# Antibody Fv variants against an Aeromonadaceae DUF4250 domain-containing protein

Target sequence: MDRAQLERMDTHMVLSILNEKLRIECDSLDALLSRYELDRGWLSARMAQIGYRYDSQSNQFRAA

Starting Fv, numbered sequentially along each chain: VH: QITLKESGPTLVKPTQTLTLTCTFSGFSVTSSGFRASWIRQPPGKALEWLALIRASDSQNNNPSLKSRLTVTKDTSKNQVVLTMTNMDPVDTATYYCARLSSDGYIDYWGQGTLVTVSS VL: DIQMTQSPSSLSTSVGDRVTITCRASQGIIDFLAWYQQKPGKAPKLLIYEASELQSGVASRFSGSGSGTDFTFTISSLQPEDVATYFCQQTYGYTYTFGQGTKLEIK

Modelled complex:
């Protein structure tokens, strides 16, 4: 999975995939951004479209 | 200690191709999370962002200059390379390379190199 | 592209005065805004990131605030070494555009 694939995906699918990566592979948002070469601004904009924000305590994007 | 240094010609004639090299010390251009940009500043004017390149060579390029810009990496020399075609006197500027955080702000700047485009 | 409009374009004030510079984005950018200081003949230096976070090694008289579209940069008490050009940069969009700069001078 790479950045170009995520850019073409439905935003709810992006949410589901990235939350899975945060559960299994990445212990922080910074680790996720580095591994998948994601820009924090772009990701924040995508998740905001569906009312989600990163929560550091759960290490998940959650409804805000 | 992370440092960046631009190198290349200081004088270019109109229509020529400019090639600038940014050499990174203290950090690998292949490291996870590596991001670098080229920025230019005409004398006495505002900064203009040119391009962003990542560890995988994925890029964001300034749309107004996209057809003239090529950014590459030479991993054996730990370098990022800017190539800009069809130079014009309006392209006279100080060119900076920069390292970016995942948020896109610049935590390390090179010293800059002035490139003059003149007959 | 997200346009960044800085105000004022230049400012002349006295040592010890409070300095305020503003930056306005053409659309919401949350807090993806940085402030830089550039002295003549030098590369810019990062002062503030994430709109309000002070970079390590930067004097506490510098601060930033704002979110969304309207951002403010403040020097609480101007020092002689603060003579420079200041500019903001957004990092929310596809292109990472800069404000046009504010030249700060001492009377």

All structures and outcomes here are computed predictions, plausible but not checked by experiment.

## The H3, L1 and L3 loops

Step 1 is VH S102Q + VL Y94D. VH S102 rests against target L33 and shares a backbone hydrogen bond with target R40, while VL Y94 has no steady partner. The pair comes out ahead in the prediction and becomes the parent sequence. VH Q102 keeps both contacts and also reaches target S34, VL D94 forms a salt bridge with target R3, and VL I30 now meets target R53. Either the longer amide or the new charge could account for the gain.

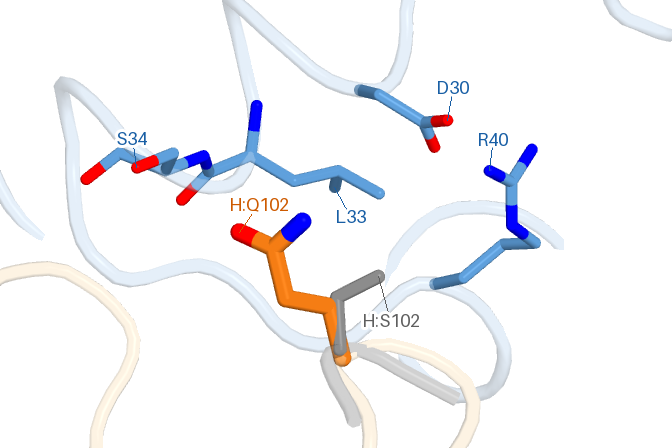
VH S102Q, with the old side chain in gray, the new one in orange, and target D30, L33, S34 and R40 in blue. In every panel, a dashed line is a polar contact in that particular model; a bond that most other predictions lack is treated as absent in the text.

Step 2, VL F32L, replaces a ring lying against target R40, G41 and S44. It comes out ahead and is carried forward. Leucine touches only target R40, which gains salt bridges to VL D31 and E50, although some contacts with target S34 and R53 go. The smaller side chain may let these acids approach the arginine.

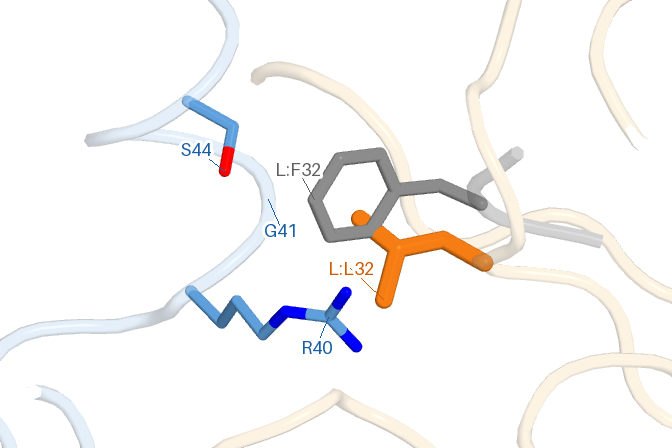
VL F32L beside target R40, G41 and S44.

Step 3 is VH R35K + VL L32K. VH R35 hydrogen-bonds to the backbone of target L38 and pairs with target D39, while VL L32 leans on target R40. The prediction puts this variant far behind, so the parent sequence stays. No reliable binding pose emerges. Lysine may fail to reproduce arginine's spread of hydrogen bonds, or a positive charge beside target R40 may be repelled.

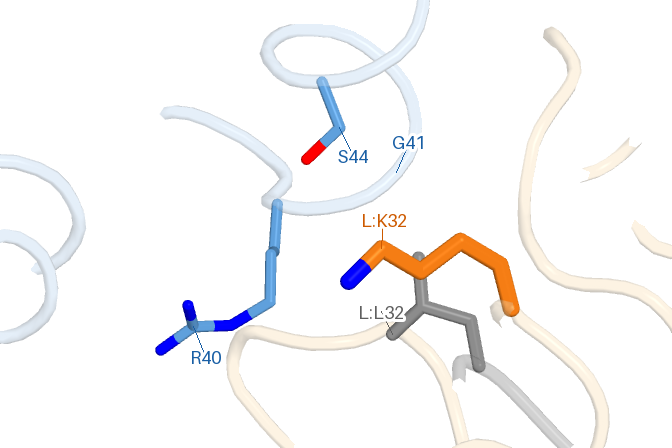
VL L32K with target R40, G41 and S44.

In step 4, VL Y92L changes a tyrosine that contacts target S44 and A45. The result is about level with the parent sequence and is not kept. Leucine covers the same two residues, suggesting that neither the ring nor its hydroxyl is essential.

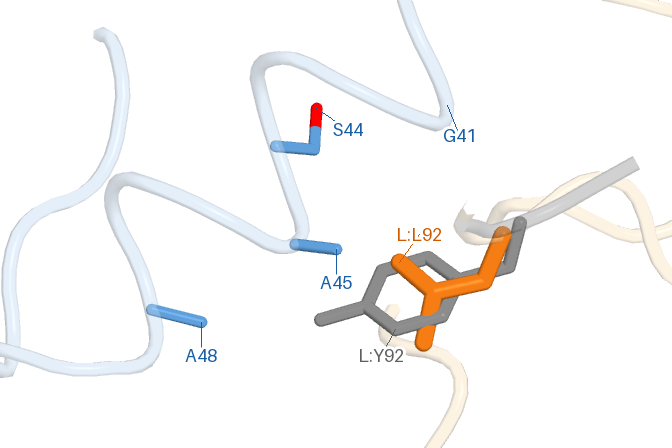
VL Y92L near target G41, S44, A45 and A48.

Step 5 is VH Q102W. In the current parent sequence, the glutamine touches target L33 and hydrogen-bonds to the target backbone at D30, S34 and R40. Tryptophan falls far behind and is dropped. Only the contact with target L33 survives, probably because the bulky indole cannot stand in for the amide and shifts the loop.

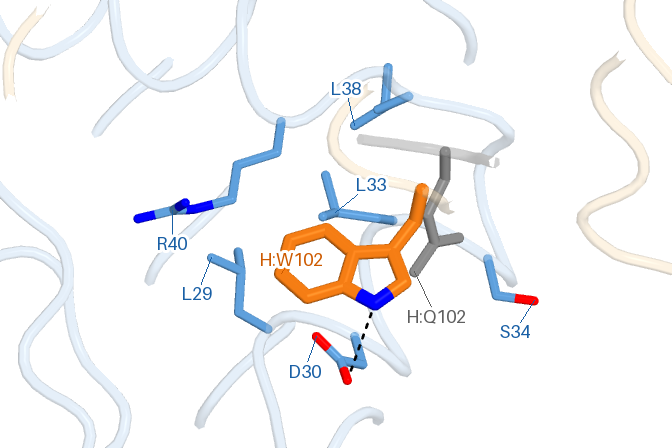
VH Q102W among target L29, D30, L33, S34, L38 and R40.

Step 6, VH I106F, alters an H3 residue with no lasting contact to the target. It comes out ahead in the prediction and joins the parent sequence. Phenylalanine makes no steady contact either. Elsewhere, VL I30 regains target R53, while VH A55 loses its bond to target E37 and VL Y92 leaves target S44. These shifts do not explain the gain, though altered packing within the Fv might.

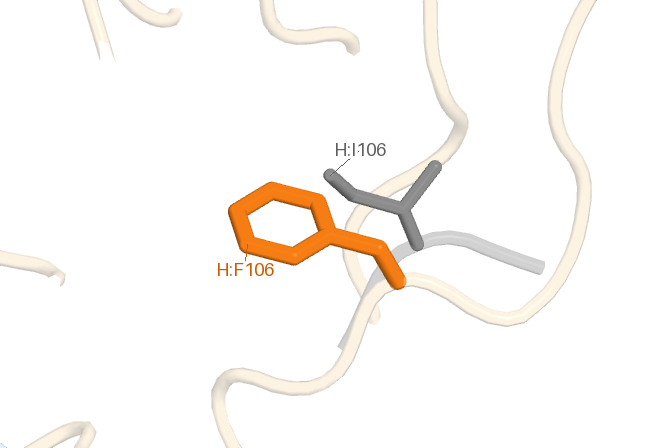
VH I106F, with no target residue near enough to draw.

## The H2 loop and its neighbors at the interface

Step 7 combines VH N60R + VL L32I. VH N60 only grazes target R3, and VL L32 sits against target R40. This variant lands far behind and is discarded. The model finds no convincing placement, so there are no contacts to interpret. Repulsion near target R3 and a poor fit of isoleucine are both possible.

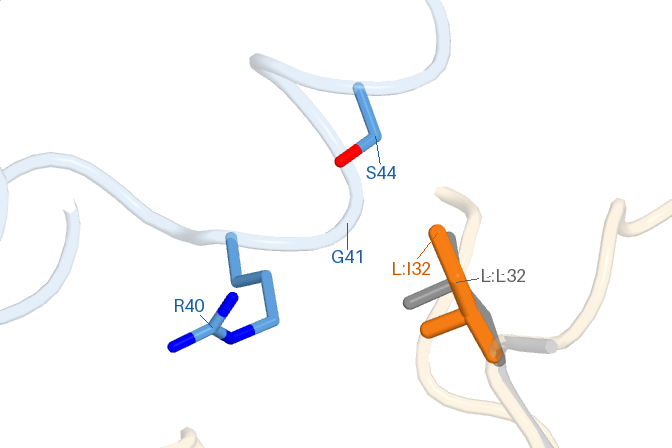
VL L32I alongside target R40, G41 and S44.

Step 8 is VL Y92V, where the tyrosine now rests on target A45. Valine comes out far behind, and the tyrosine stays. The new residue just brushes target G41 and A45, VL G93 loses its backbone bond to target W42, and VL I30 loses target R53. Since leucine is tolerated in step 4, valine may be too short, or branched too near the backbone.

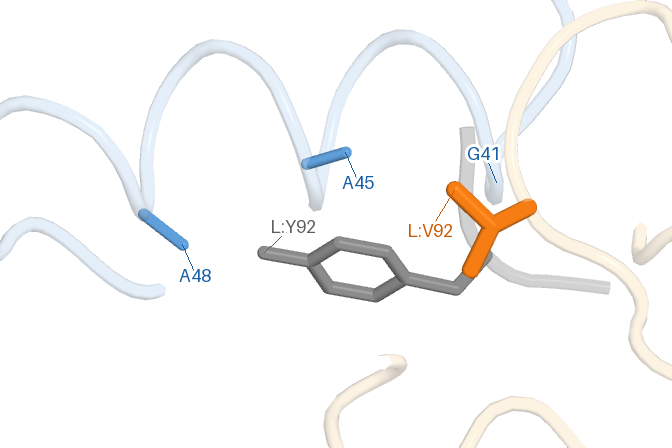
VL Y92V facing target G41, A45 and A48.

Step 9, VH Q102H + VL L32T, changes the glutamine contacting target D30, L33, S34 and R40, and the leucine on target R40. The pair trails the parent sequence and is set aside. Histidine holds target L33 and R40 but loses the bonds to D30 and S34, while threonine leaves target R40 and scarcely reaches S44. Either loss could be responsible.

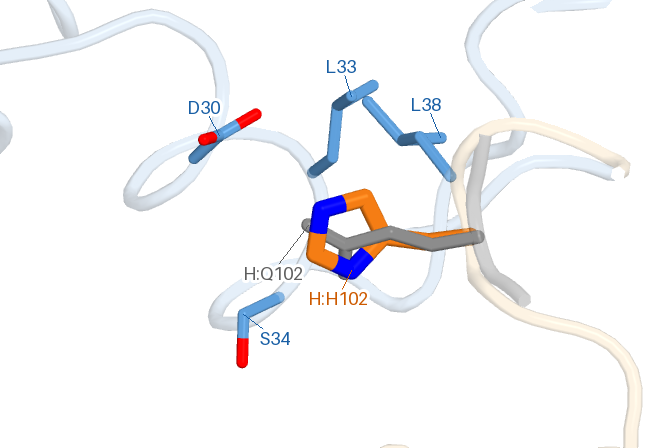
VH Q102H with target D30, L33, S34 and L38.

Step 10 is VH R54F. This arginine lies against target E37 and forms a salt bridge with D39, though it is also near the target's positive R3. The replacement finishes far behind in the prediction and is not kept. Phenylalanine retains only target E37, VH Q102 loses its bonds to target D30 and R40, and VL L32 slips off that arginine. The salt bridge probably matters more than relief from the nearby like charge.

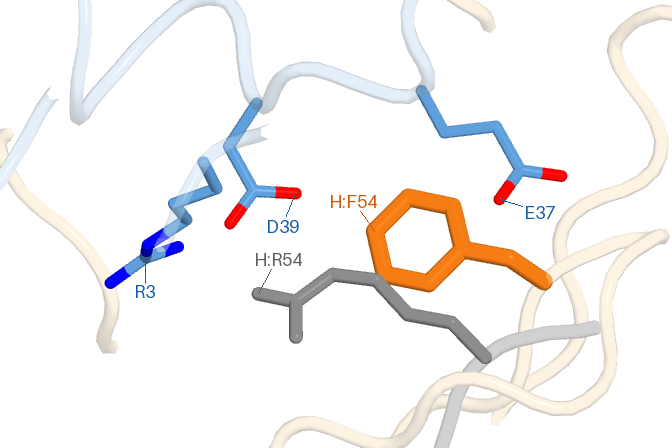
VH R54F beside target R3, E37 and D39.

## The L3 backbone and the H1 and L1 loops

Step 11 is VH R54F + VL G93S. Along with the arginine that meets target E37 and D39, it changes a glycine whose backbone bonds to those of target G41 and W42. The combination comes out far behind, leaving the parent sequence unchanged. It has no dependable pose. VH R54F is costly enough alone, so the serine's share is unclear.

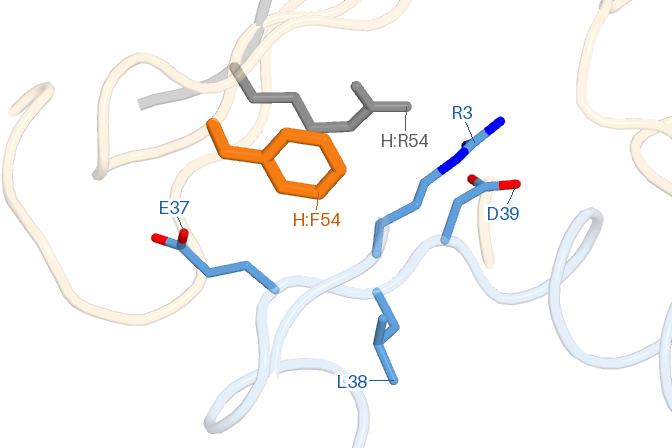
VH R54F near target R3, E37, L38 and D39.

In step 12, VL Y92I replaces the tyrosine on target A45. It comes out behind and is dropped. Isoleucine contacts target G41 and A45 and makes a backbone bond with W42, while VL I30 loses target R53. Like valine, isoleucine branches at the beta carbon, which may suit this loop poorly. Its extra carbon could explain the milder setback.

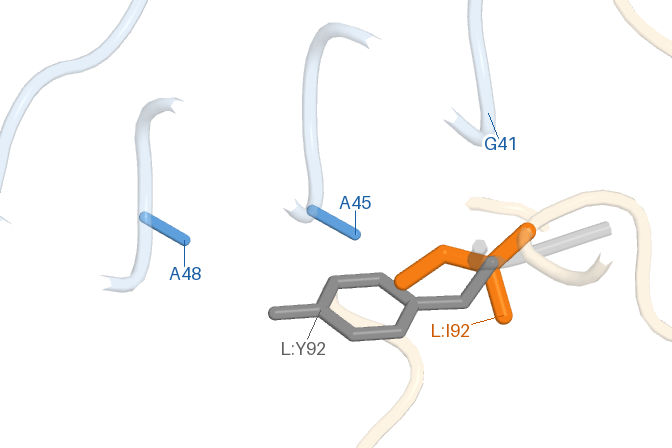
VL Y92I with target G41, A45 and A48.

Step 13, VL G93P, changes the glycine bonded to target G41 and W42. The prediction places it behind, so glycine remains. Proline keeps only the bond to target W42, and VL I30 loses target R53. Proline has no backbone NH to donate and restricts the loop's shape, either of which could cost the bond to target G41.

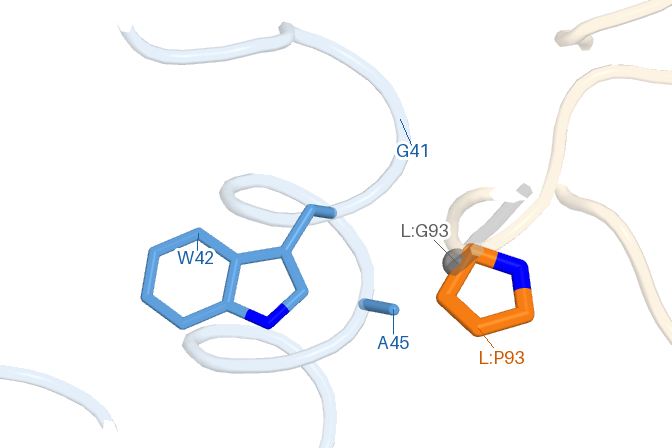
VL G93P next to target G41, W42 and A45.

Step 14 is VH R35H, at the arginine that holds the target's L38 backbone and D39 side chain. Histidine ends up far behind and is not carried forward. It makes only a hydrogen bond to target D39. Despite new bonds elsewhere, VH Q102 loses target L33 and R40, and VL L32 also loses the latter. A shorter, mostly neutral side chain seems unable to anchor this target loop.

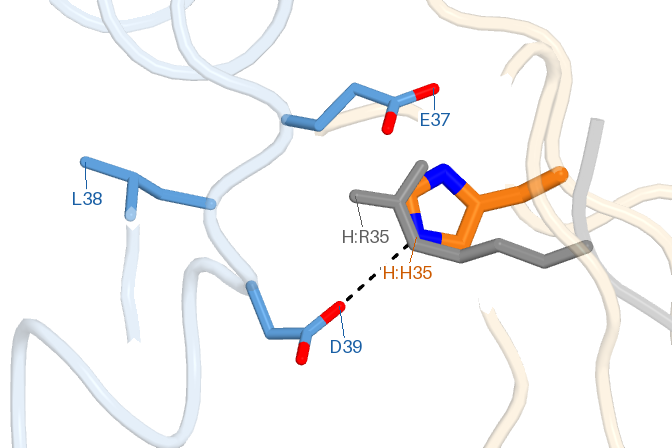
VH R35H beside target E37, L38 and D39.

Step 15, VL I30E, puts an acid where isoleucine lies along target R53. The two come out roughly even, and the parent sequence stands. Glutamate preserves that contact and adds a salt bridge, and VL Y92 regains target S44. The cost of stripping water from the charges may cancel the benefit of pairing them.

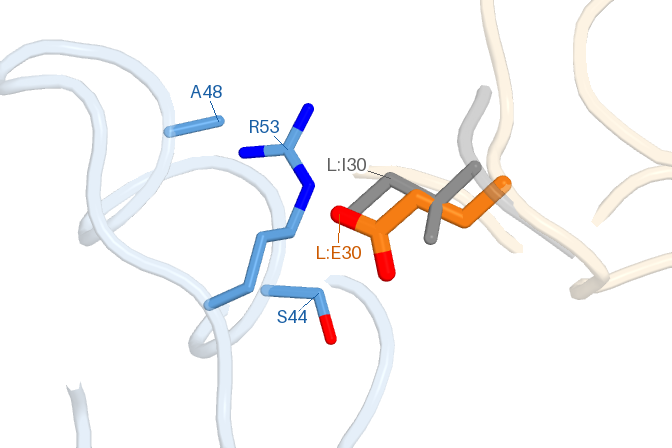
VL I30E near target S44, A48 and R53.

Step 16 is VL I30D + VL G93S, changing the isoleucine on target R53 and the glycine bonded to target G41 and W42. The pair falls far behind in the prediction and is discarded. Aspartate forms a salt bridge with target R53 and VL D94 touches target W42, but serine has no steady contact. The lost backbone bonds are a plausible cause, although neither replacement is tested alone.

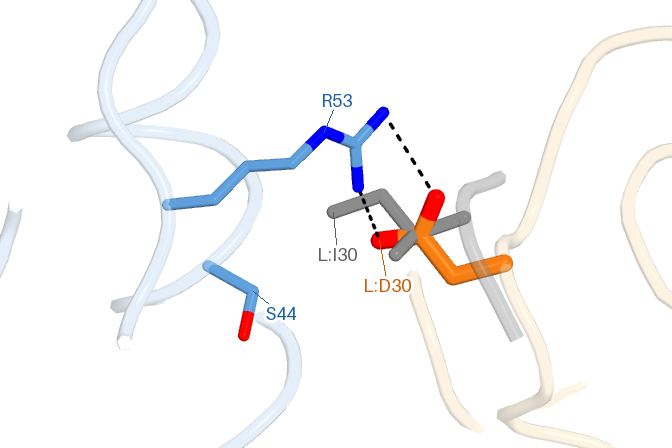
VL I30D with target S44 and R53.

## The interface as a whole

The best design is the parent sequence from step 6, carrying VH S102Q + VH I106F + VL F32L + VL Y94D. It comes out far ahead of the start, with a confidently predicted interface.

Its sequence: VH: QITLKESGPTLVKPTQTLTLTCTFSGFSVTSSGFRASWIRQPPGKALEWLALIRASDSQNNNPSLKSRLTVTKDTSKNQVVLTMTNMDPVDTATYYCARLSQDGYFDYWGQGTLVTVSS VL: DIQMTQSPSSLSTSVGDRVTITCRASQGIIDLLAWYQQKPGKAPKLLIYEASELQSGVASRFSGSGSGTDFTFTISSLQPEDVATYFCQQTYGDTYTFGQGTKLEIK

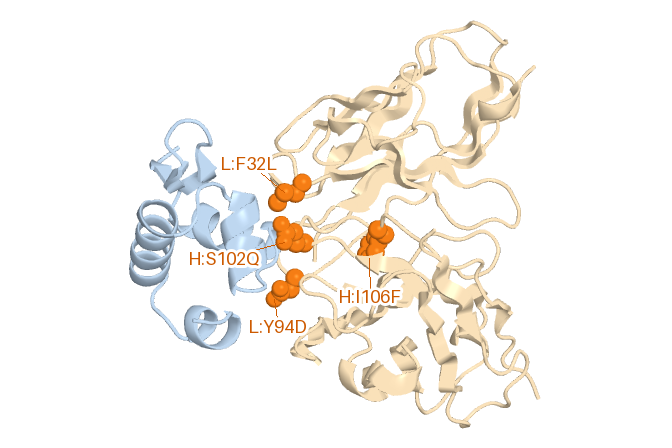
The whole complex, with the target in pale blue, the Fv in pale orange and the side chains that differ from the start as orange spheres.

The predictions favor a binder that grips the target from E37 to W42 with complementary charges and backbone hydrogen bonds. That means arginines at VH 35 and 54 for target D39, and a hydrogen bond from VH S56 to target E37. Target R40 is best met by leucine at VL 32, with VL E50 and VH D103 alongside, while glycine at VL 93 pairs with the target's G41 and W42 backbone.

Around this core, the model favors glutamine at VH 102 together with aspartate at VL 94, and phenylalanine at VH 106 away from the contact surface. VL 92 accepts tyrosine or leucine, and VL 30 isoleucine or glutamate. The predictions argue against replacing either arginine, and against tryptophan at VH 102, beta-branched residues at VL 92 and proline at VL 93.